Mutating an antibody Fv against a Bacillus LprI family protein

The target, a Bacillus protein of the lysozyme inhibitor LprI family: MSSLEKQEKHSENTVTTVDIRAEINNNYQLWDNKLNEIYRVLKNNMPANAFETLKSKQIAWIKAKESRVQAIINDPNNGTMALIEADEASYTMTKERCYELVNSYMN

The starting antibody Fv: VH: EVQLQESGPSLVKPSQTLSLTCSVTGDSLTADRGSWIRKFPGNKLEYMGYIFSSGSTVYHPSLKSRISITRDTSKNQHYLQLSSVTTEDTATYYCANLRLDYWGEGTLVTVSA VL: DIVLTQSPATLSVTPGDSVSLSCRASQSVDKDLHWYQQKSHESPRLLIKYRSNLESGIPSRFSGSGSGTDFTLSINSVETEDFGMYFCQQSFDVLITFGGGTKLEIK

Predicted starting complex, target first:
């Protein structure tokens, strides 16, 4: 996890909306790929009934993430900042889920 | 409910660096990001800048050479540093979220010899 | 920078009067214009978001209108608690800016 934080891109002081969203989405992809890797490891290494519980929780988590992102985008107050806010929510929730799964199942 | 609280010195001498902390509670999803705003004597508001979840920043052009906004994601804090202050930097400093619908109480910083 | 120009700088009224406060932008900000109230010794309070959307808990005597570069905050029948500073703010650009403010004071 900490090596992935070191791979994250950060810009200083000179940014546009396009650059900000691209940075957030690039960092999101790093963590989304890691989340998929964690899930595959757990699927292959957990007892079948314990994995079915995790699978149900992961489906619920995906729905919760999608619902939060959609609520931000569908807010009638949407503008440029709402799109950035939605991207940040996707990134933050995915990163936090990686840590949750590792702490709960891999330590 | 998101809560924000500014902390730091209330008096800073000219040419020094003003340093403030914003502590965020009530929502871990937004605690690593935020904005700084100041209100001058005479009731003028200035948006100073923002730090995004990526760590990227946006700064007001007039402050670009003197401002730094940073964060510590493990402490749910973000920080303002304003270097080479003058008496014109005397203001009430606020931290807030991206939408500016949650504000801290504000902290008055006086720059005086 | 997007410059927001508010007028008048000061508006002296008697409770019960209806008033309009103007905010003009140096370029179009579409609907991404918001209004704040700040009373003495308080933090700014969001009144209206995205031109005309009344924030939860704000009295219905407040309303907003306009678009593009010309925006108006209206207060129908001013009450004694309404005196204070009023600011417009744009979020069309990632560099957020405020207007210079209008002071609403008792005549």

The site comprised a target loop around His10 to Val15, helical surfaces bearing Ile20, Glu23, Ile24, Glu85, Glu88 and Tyr91, and a stretch from Pro76 to Met81. Heavy-chain CDR-H2 initially lay against the loop and helices, while the light chain mainly met the last stretch.

Every structure here was computed, and every binding outcome was judged from those models rather than measured. Numbering is sequential along each chain and follows no antibody scheme.

Design 1. The light-chain I96F variant was predicted to bind about as well as the starting Fv, which remained the current lead. In CDR-L3, isoleucine had made no steady target contact. The larger phenylalanine reached target Met81, a reasonable hydrophobic pairing that brought no evident benefit.

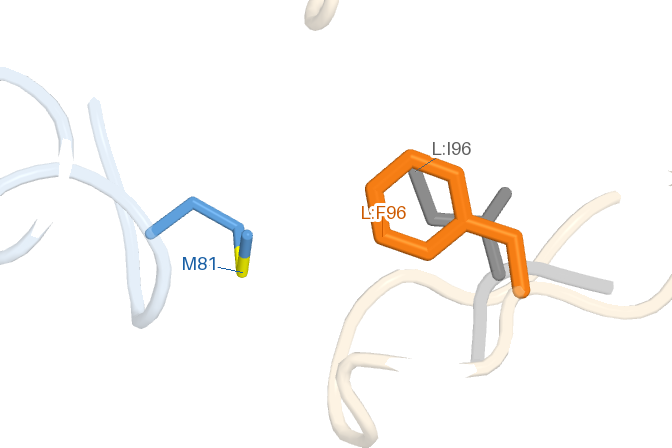
Light-chain I96F beside target Met81, with the old side chain gray, the new one orange and the target blue. Each close-up shows one of several predicted models, with close polar atoms joined by dashes; the description keeps to bonds found in a majority of the models.

Design 2. Following heavy-chain S53A + T57K + D101E and light-chain V29I, predicted affinity increased, and all four were carried forward. In CDR-H2, Lys57 replaced a hydrogen bond to the target Asn13 backbone with a salt bridge to target Glu12. Heavy-chain Ala53 lost serine's side-chain bond to target Glu88 but kept the backbone one. The other two positions made no steady contact. The new charge pair is a plausible explanation, though it was not tested alone.

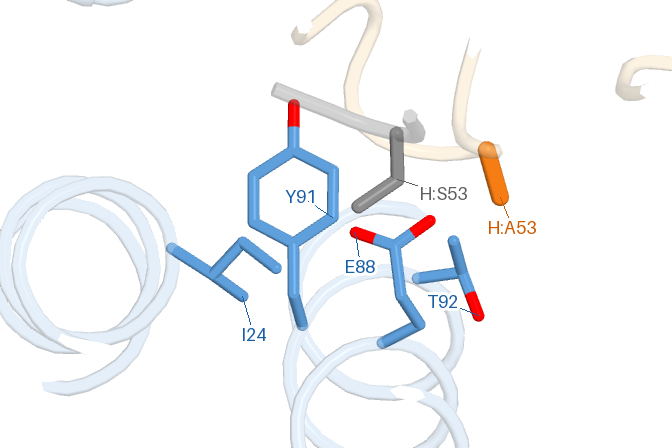
Heavy-chain S53A with target Ile24, Glu88, Tyr91 and Thr92.

Design 3. For heavy-chain A53W + light-chain V94R, the modelled interface bound far worse. Heavy-chain Ala53 had sat against target Glu88, and light-chain Val94 against target Val15, Thr16 and Thr17. The variant could not be placed reliably, so crowding by the two much larger side chains is only an inference.

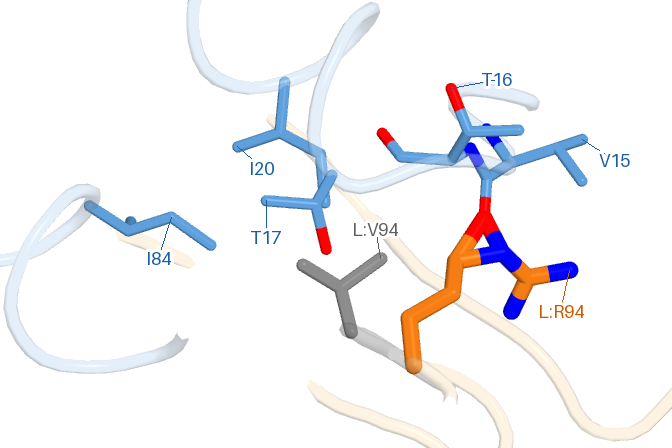
Light-chain V94R with target Val15, Thr16, Thr17, Ile20 and Ile84.

Design 4. Heavy-chain S54A + S56T and light-chain S52T + I96F together improved predicted binding and gave the new lead. Heavy-chain Ala54 nestled against target Ile24 and Tyr91, its backbone bonding to target His10, Asn27 and Glu88. Heavy-chain Thr56 kept the hydrogen bond to target Glu23 and added packing against target Thr14 and Ile20. Light-chain Phe96 met target Met81, while light-chain Thr52 made no steady contact. Modest additions of nonpolar surface probably suited these hydrophobic patches.

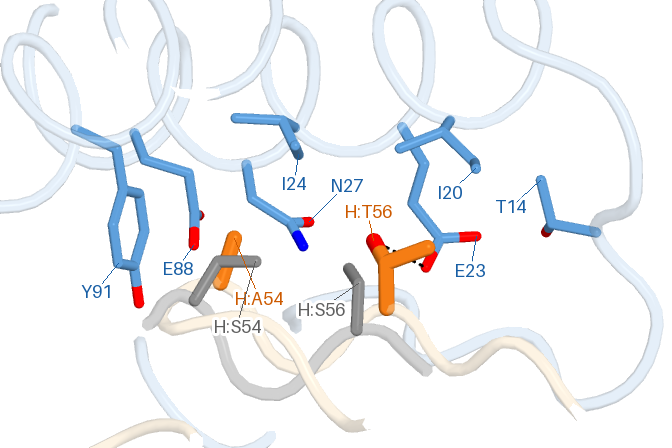
Heavy-chain S54A + S56T with target Ile20, Glu23, Ile24 and Tyr91.

Design 5. When heavy-chain G55Y + T56Y + V58Q and light-chain K31F were applied, binding was predicted to weaken greatly. No dependable pose emerged. Heavy-chain Thr56 and Val58 had covered target Ile20, and light-chain Lys31 had donated hydrogen bonds to the target backbone, which phenylalanine's side chain cannot do. Two tyrosines may also have overfilled the space around CDR-H2.

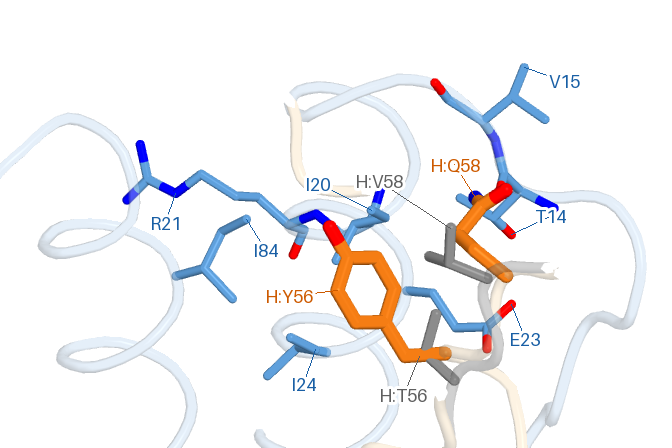
Heavy-chain T56Y + V58Q, laid onto the earlier design's pose, near target Val15, Ile20 and Glu23.

Design 6. Light-chain F92Y was expected to leave the antibody about as able to bind, and was not kept. Both rings only grazed target Thr80, so the added hydroxyl apparently found little to do.

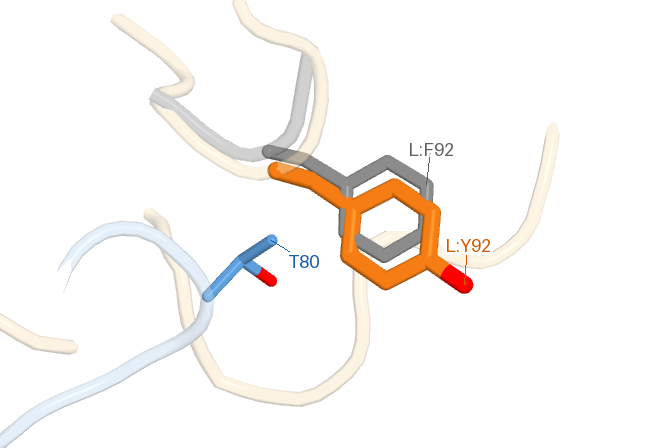
Light-chain F92Y beside target Thr80.

Design 7. The heavy-chain L29V variant bound about equally in the prediction, and the current lead stood. Leucine in CDR-H1 had only brushed target Glu96, and the shorter valine made no steady contact, suggesting that little depended on this side chain.

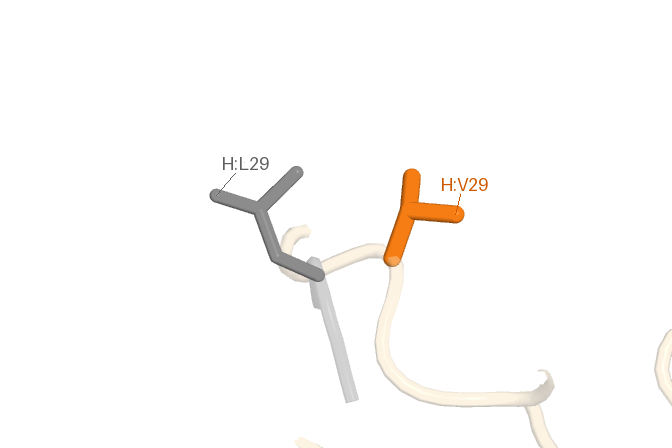
Heavy-chain L29V, with the old binder laid onto the new pose and no target residue near enough to draw.

Design 8. After heavy-chain Y59I and light-chain Y50L + S91D + F96K, computed affinity fell below that of the current lead. Heavy-chain Ile59 lost tyrosine's hydrogen bond to target Glu12, although light-chain Leu50 preserved its position's packing. Light-chain Lys96 lost contact with target Met81, which now met light-chain Asp91. Giving methionine a charged neighbour in place of an aromatic one may have contributed.

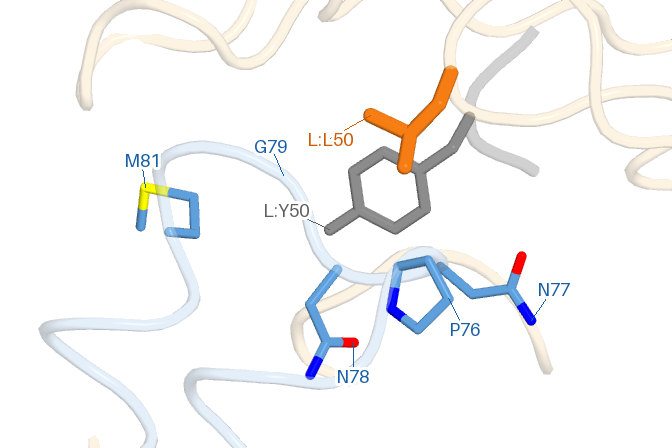
Light-chain Y50L with target Asn77, Asn78 and Gly79.

Design 9. With heavy-chain A54F, the interface was modelled as binding far worse. Phenylalanine still touched target Ile24 and Tyr91, but its backbone no longer bonded to target Asn27 or Glu88. Heavy-chain Thr56 and Val58 also came off target Ile20. This single mutation suggested that the ring was too large to let CDR-H2 sit closely.

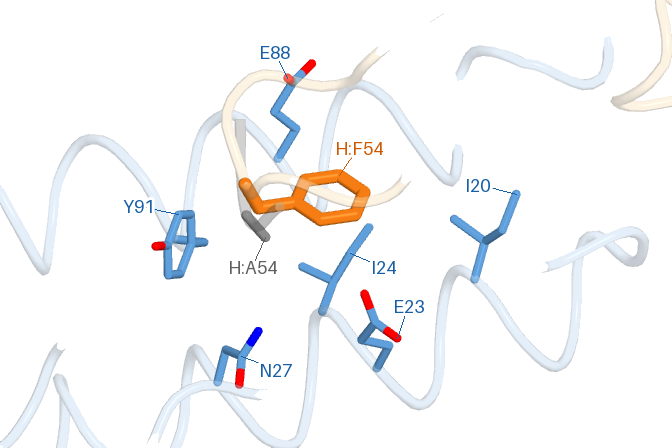
Heavy-chain A54F among target Ile24, Asn27, Glu88 and Tyr91.

Design 10. Next came heavy-chain A54N + V58I, which worsened predicted binding. Isoleucine added contact with target Val15, but asparagine lost all three of alanine's backbone hydrogen bonds. That again fitted a tight space at position 54, although the two effects were not separated.

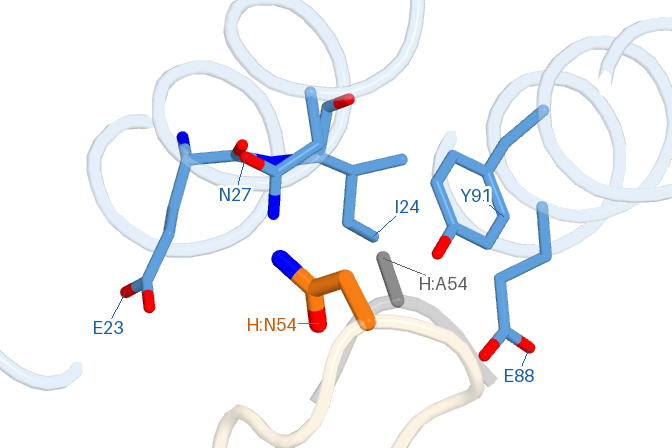
Heavy-chain A54N among target Ile24, Asn27, Glu88 and Tyr91.

Design 11. When heavy-chain L29K + light-chain Y50Q were applied, predicted binding strengthened, and both were kept. Heavy-chain Lys29 made no steady contact. In CDR-L2, Gln50 touched only target Asn77, whereas tyrosine had also covered target Asn78 and Gly79. Light-chain Lys31 lost its hydrogen bonds too, so the contacts did not explain the gain.

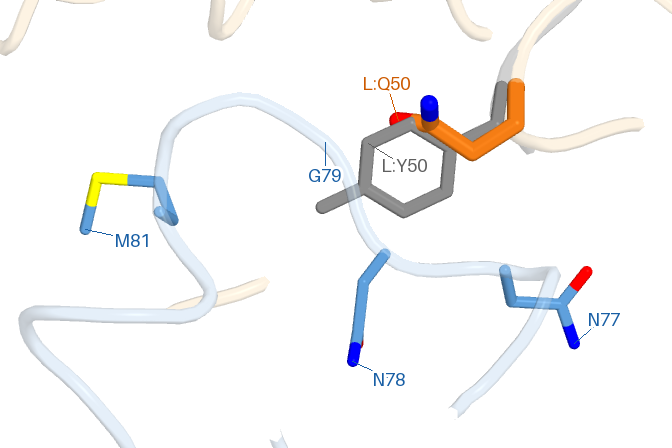
Light-chain Y50Q with target Asn77, Asn78, Gly79 and Met81.

Design 12. Heavy-chain K57Q + L98M and light-chain K49R + V94G were predicted to leave the antibody less able to bind. Neutral heavy-chain Gln57 lost the salt bridge to target Glu12 and the backbone pairing with target Ser11 and Thr14. Light-chain Gly94 had no side chain to rest against target Val15 and Ile20. Either loss could have mattered, while contacts changed little at the other two positions.

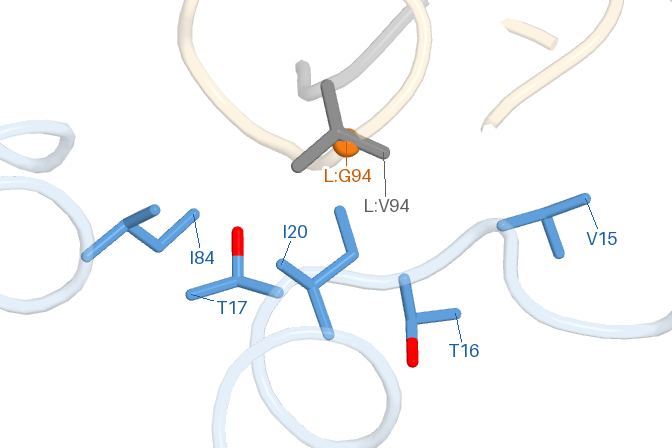
Light-chain V94G with target Val15, Thr16, Thr17 and Ile20.

Design 13. The variant with heavy-chain A53L + G55L and light-chain K31D + F96I was computed to bind far worse. Its placement was too uncertain to assign contacts. Two leucines replaced small CDR-H2 residues near target Glu88 and His10, so crowding was again plausible, though the ring against target Met81 was also removed.

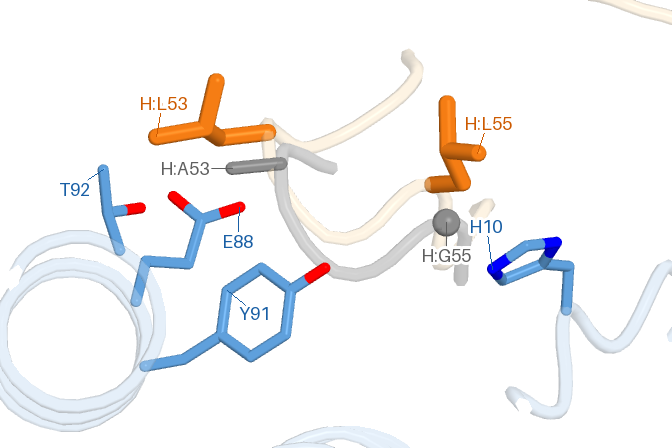
Heavy-chain A53L + G55L with target His10, Glu88, Tyr91 and Thr92.

Design 14. Following light-chain S91T + F92Y, predicted affinity rose, making this the current lead. Both CDR-L3 positions still only skimmed the target around Thr80, but heavy-chain Arg33 gained salt bridges to target Glu85 and Glu88, suggesting an indirect effect. F92Y alone had changed little in an earlier lead, so the threonine or the combination may have been responsible.

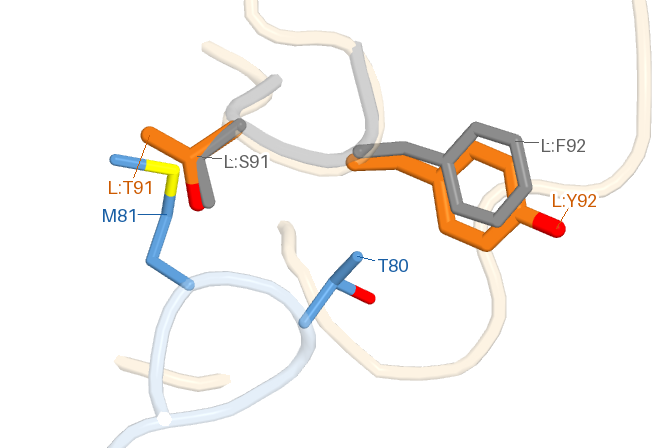
Light-chain S91T + F92Y beside target Thr80 and Met81.

Design 15. For heavy-chain R33H + A54L + T56Y and light-chain T91V, modelled binding was far worse. Heavy-chain His33, shorter than arginine and mostly uncharged, lost both salt bridges, and heavy-chain Leu54 lost backbone bonds to target His10 and Asn27. Heavy-chain Tyr56 still bonded to target Glu23, and light-chain Val91 remained peripheral. The pose shifted, perhaps to accommodate the bulkier CDR-H2.

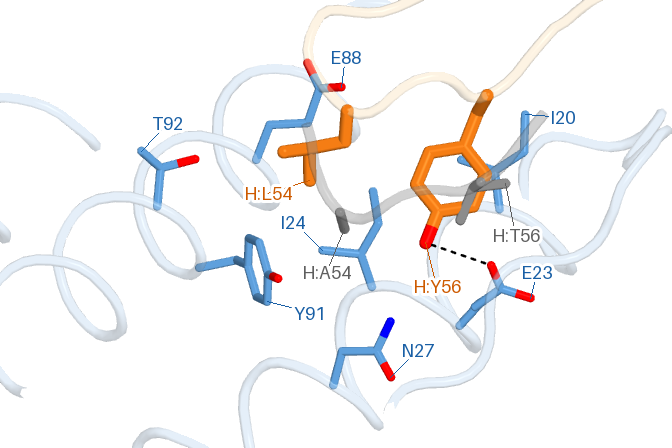
Heavy-chain A54L + T56Y with target Ile20, Glu23, Glu88 and Tyr91.

Design 16. Light-chain N53T left predicted binding about the same and was not adopted. Threonine kept this CDR-L2 position's hydrogen bond to target Asn77 and added some packing, so either small polar residue seemed adequate.

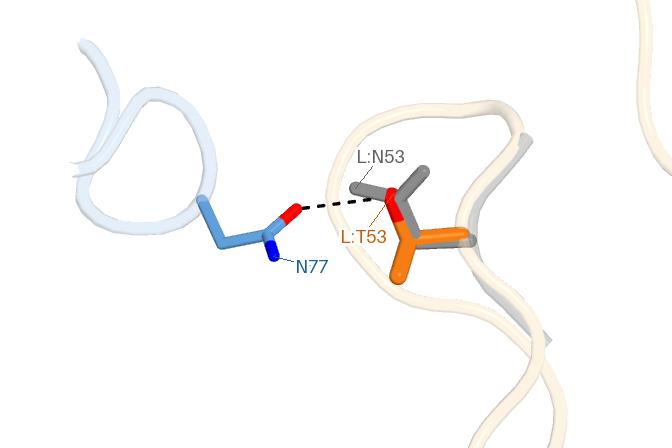
Light-chain N53T beside target Asn77.

Design 17. When heavy-chain R99K was applied, binding was expected to strengthen, and the mutation joined the current lead. This CDR-H3 residue exchanged a salt bridge with target Glu85 for a hydrogen bond to target Asn78. Heavy-chain Ala53 gained packing against target Tyr91, as did light-chain Tyr92 against target Thr80. The exchange may have cost little because heavy-chain Arg33 still paired with that glutamate.

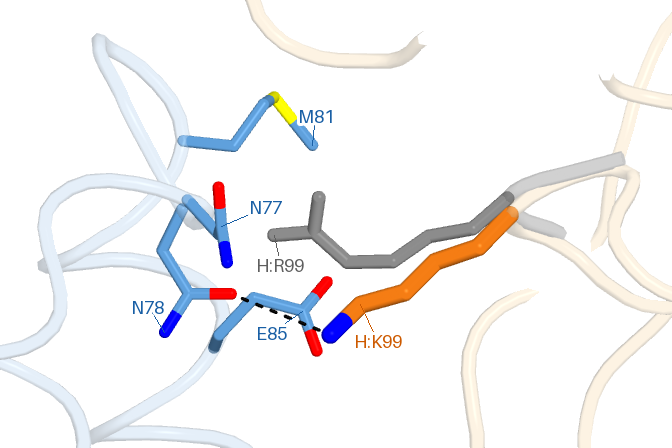
Heavy-chain R99K with target Asn77, Asn78, Met81 and Glu85.

Design 18. Heavy-chain G55T was predicted to leave the antibody less able to bind. Threonine touched target His10, but heavy-chain Ala54 lost its backbone bond to that residue, and heavy-chain Lys57 lost its backbone pairing with target Ser11 and Thr14. Glycine probably allowed a close approach or loop shape that a branched side chain could not.

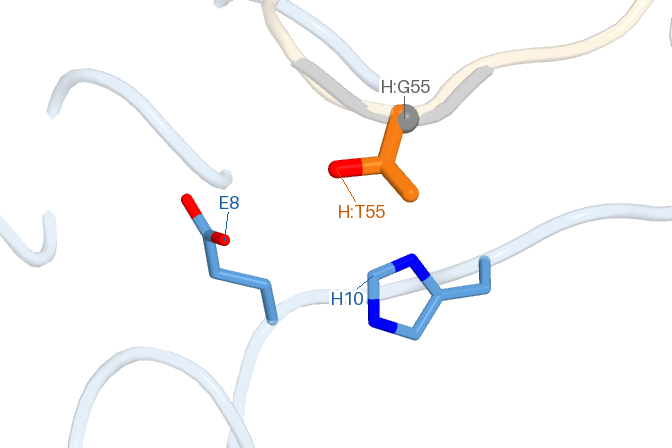
Heavy-chain G55T with target Glu8 and His10.

The best overall was design 17, predicted to bind far better than the start, with a confidently modelled interface. It carried heavy-chain L29K + S53A + S54A + S56T + T57K + R99K + D101E and light-chain V29I + Y50Q + S52T + S91T + F92Y + I96F.

Its sequence: VH: EVQLQESGPSLVKPSQTLSLTCSVTGDSKTADRGSWIRKFPGNKLEYMGYIFAAGTKVYHPSLKSRISITRDTSKNQHYLQLSSVTTEDTATYYCANLKLEYWGEGTLVTVSA VL: DIVLTQSPATLSVTPGDSVSLSCRASQSIDKDLHWYQQKSHESPRLLIKQRTNLESGIPSRFSGSGSGTDFTLSINSVETEDFGMYFCQQTYDVLFTFGGGTKLEIK

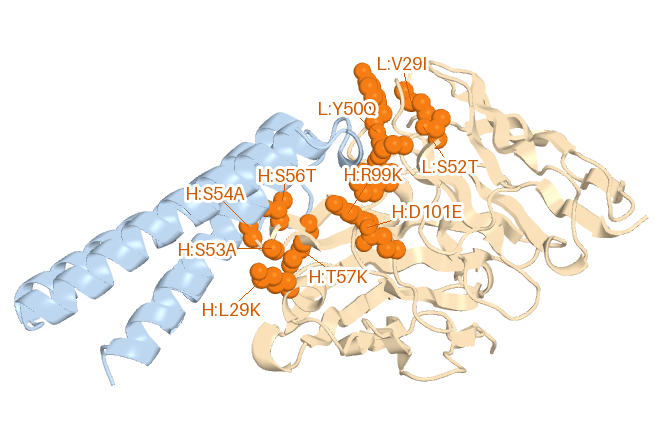
The whole final complex, with the target pale blue, the binder pale orange and side chains that differ from the start as orange spheres.

For this target, the predictions favored a compact heavy-chain CDR-H2. Its Ala53, Ala54 and Gly55 apparently let the backbone bond closely to the target, while its Phe52, Thr56 and Val58 covered target Ile20. Positive heavy-chain residues met the target's acids, Lys57 at target Glu12 and Arg33 at target Glu85 and Glu88, and lysine was preferred to arginine at heavy-chain position 99. Hydrophobic light-chain Val94 and Phe96 met target Val15 and Met81, respectively.

Many of these preferences came from combined mutations and remained tentative. The clearest warning, backed by single mutations, was against bulk at heavy-chain positions 54 and 55. The predictions also disfavored designs that removed the positive charge at heavy-chain 33 or 57, or put charged residues at light-chain 94 or 96.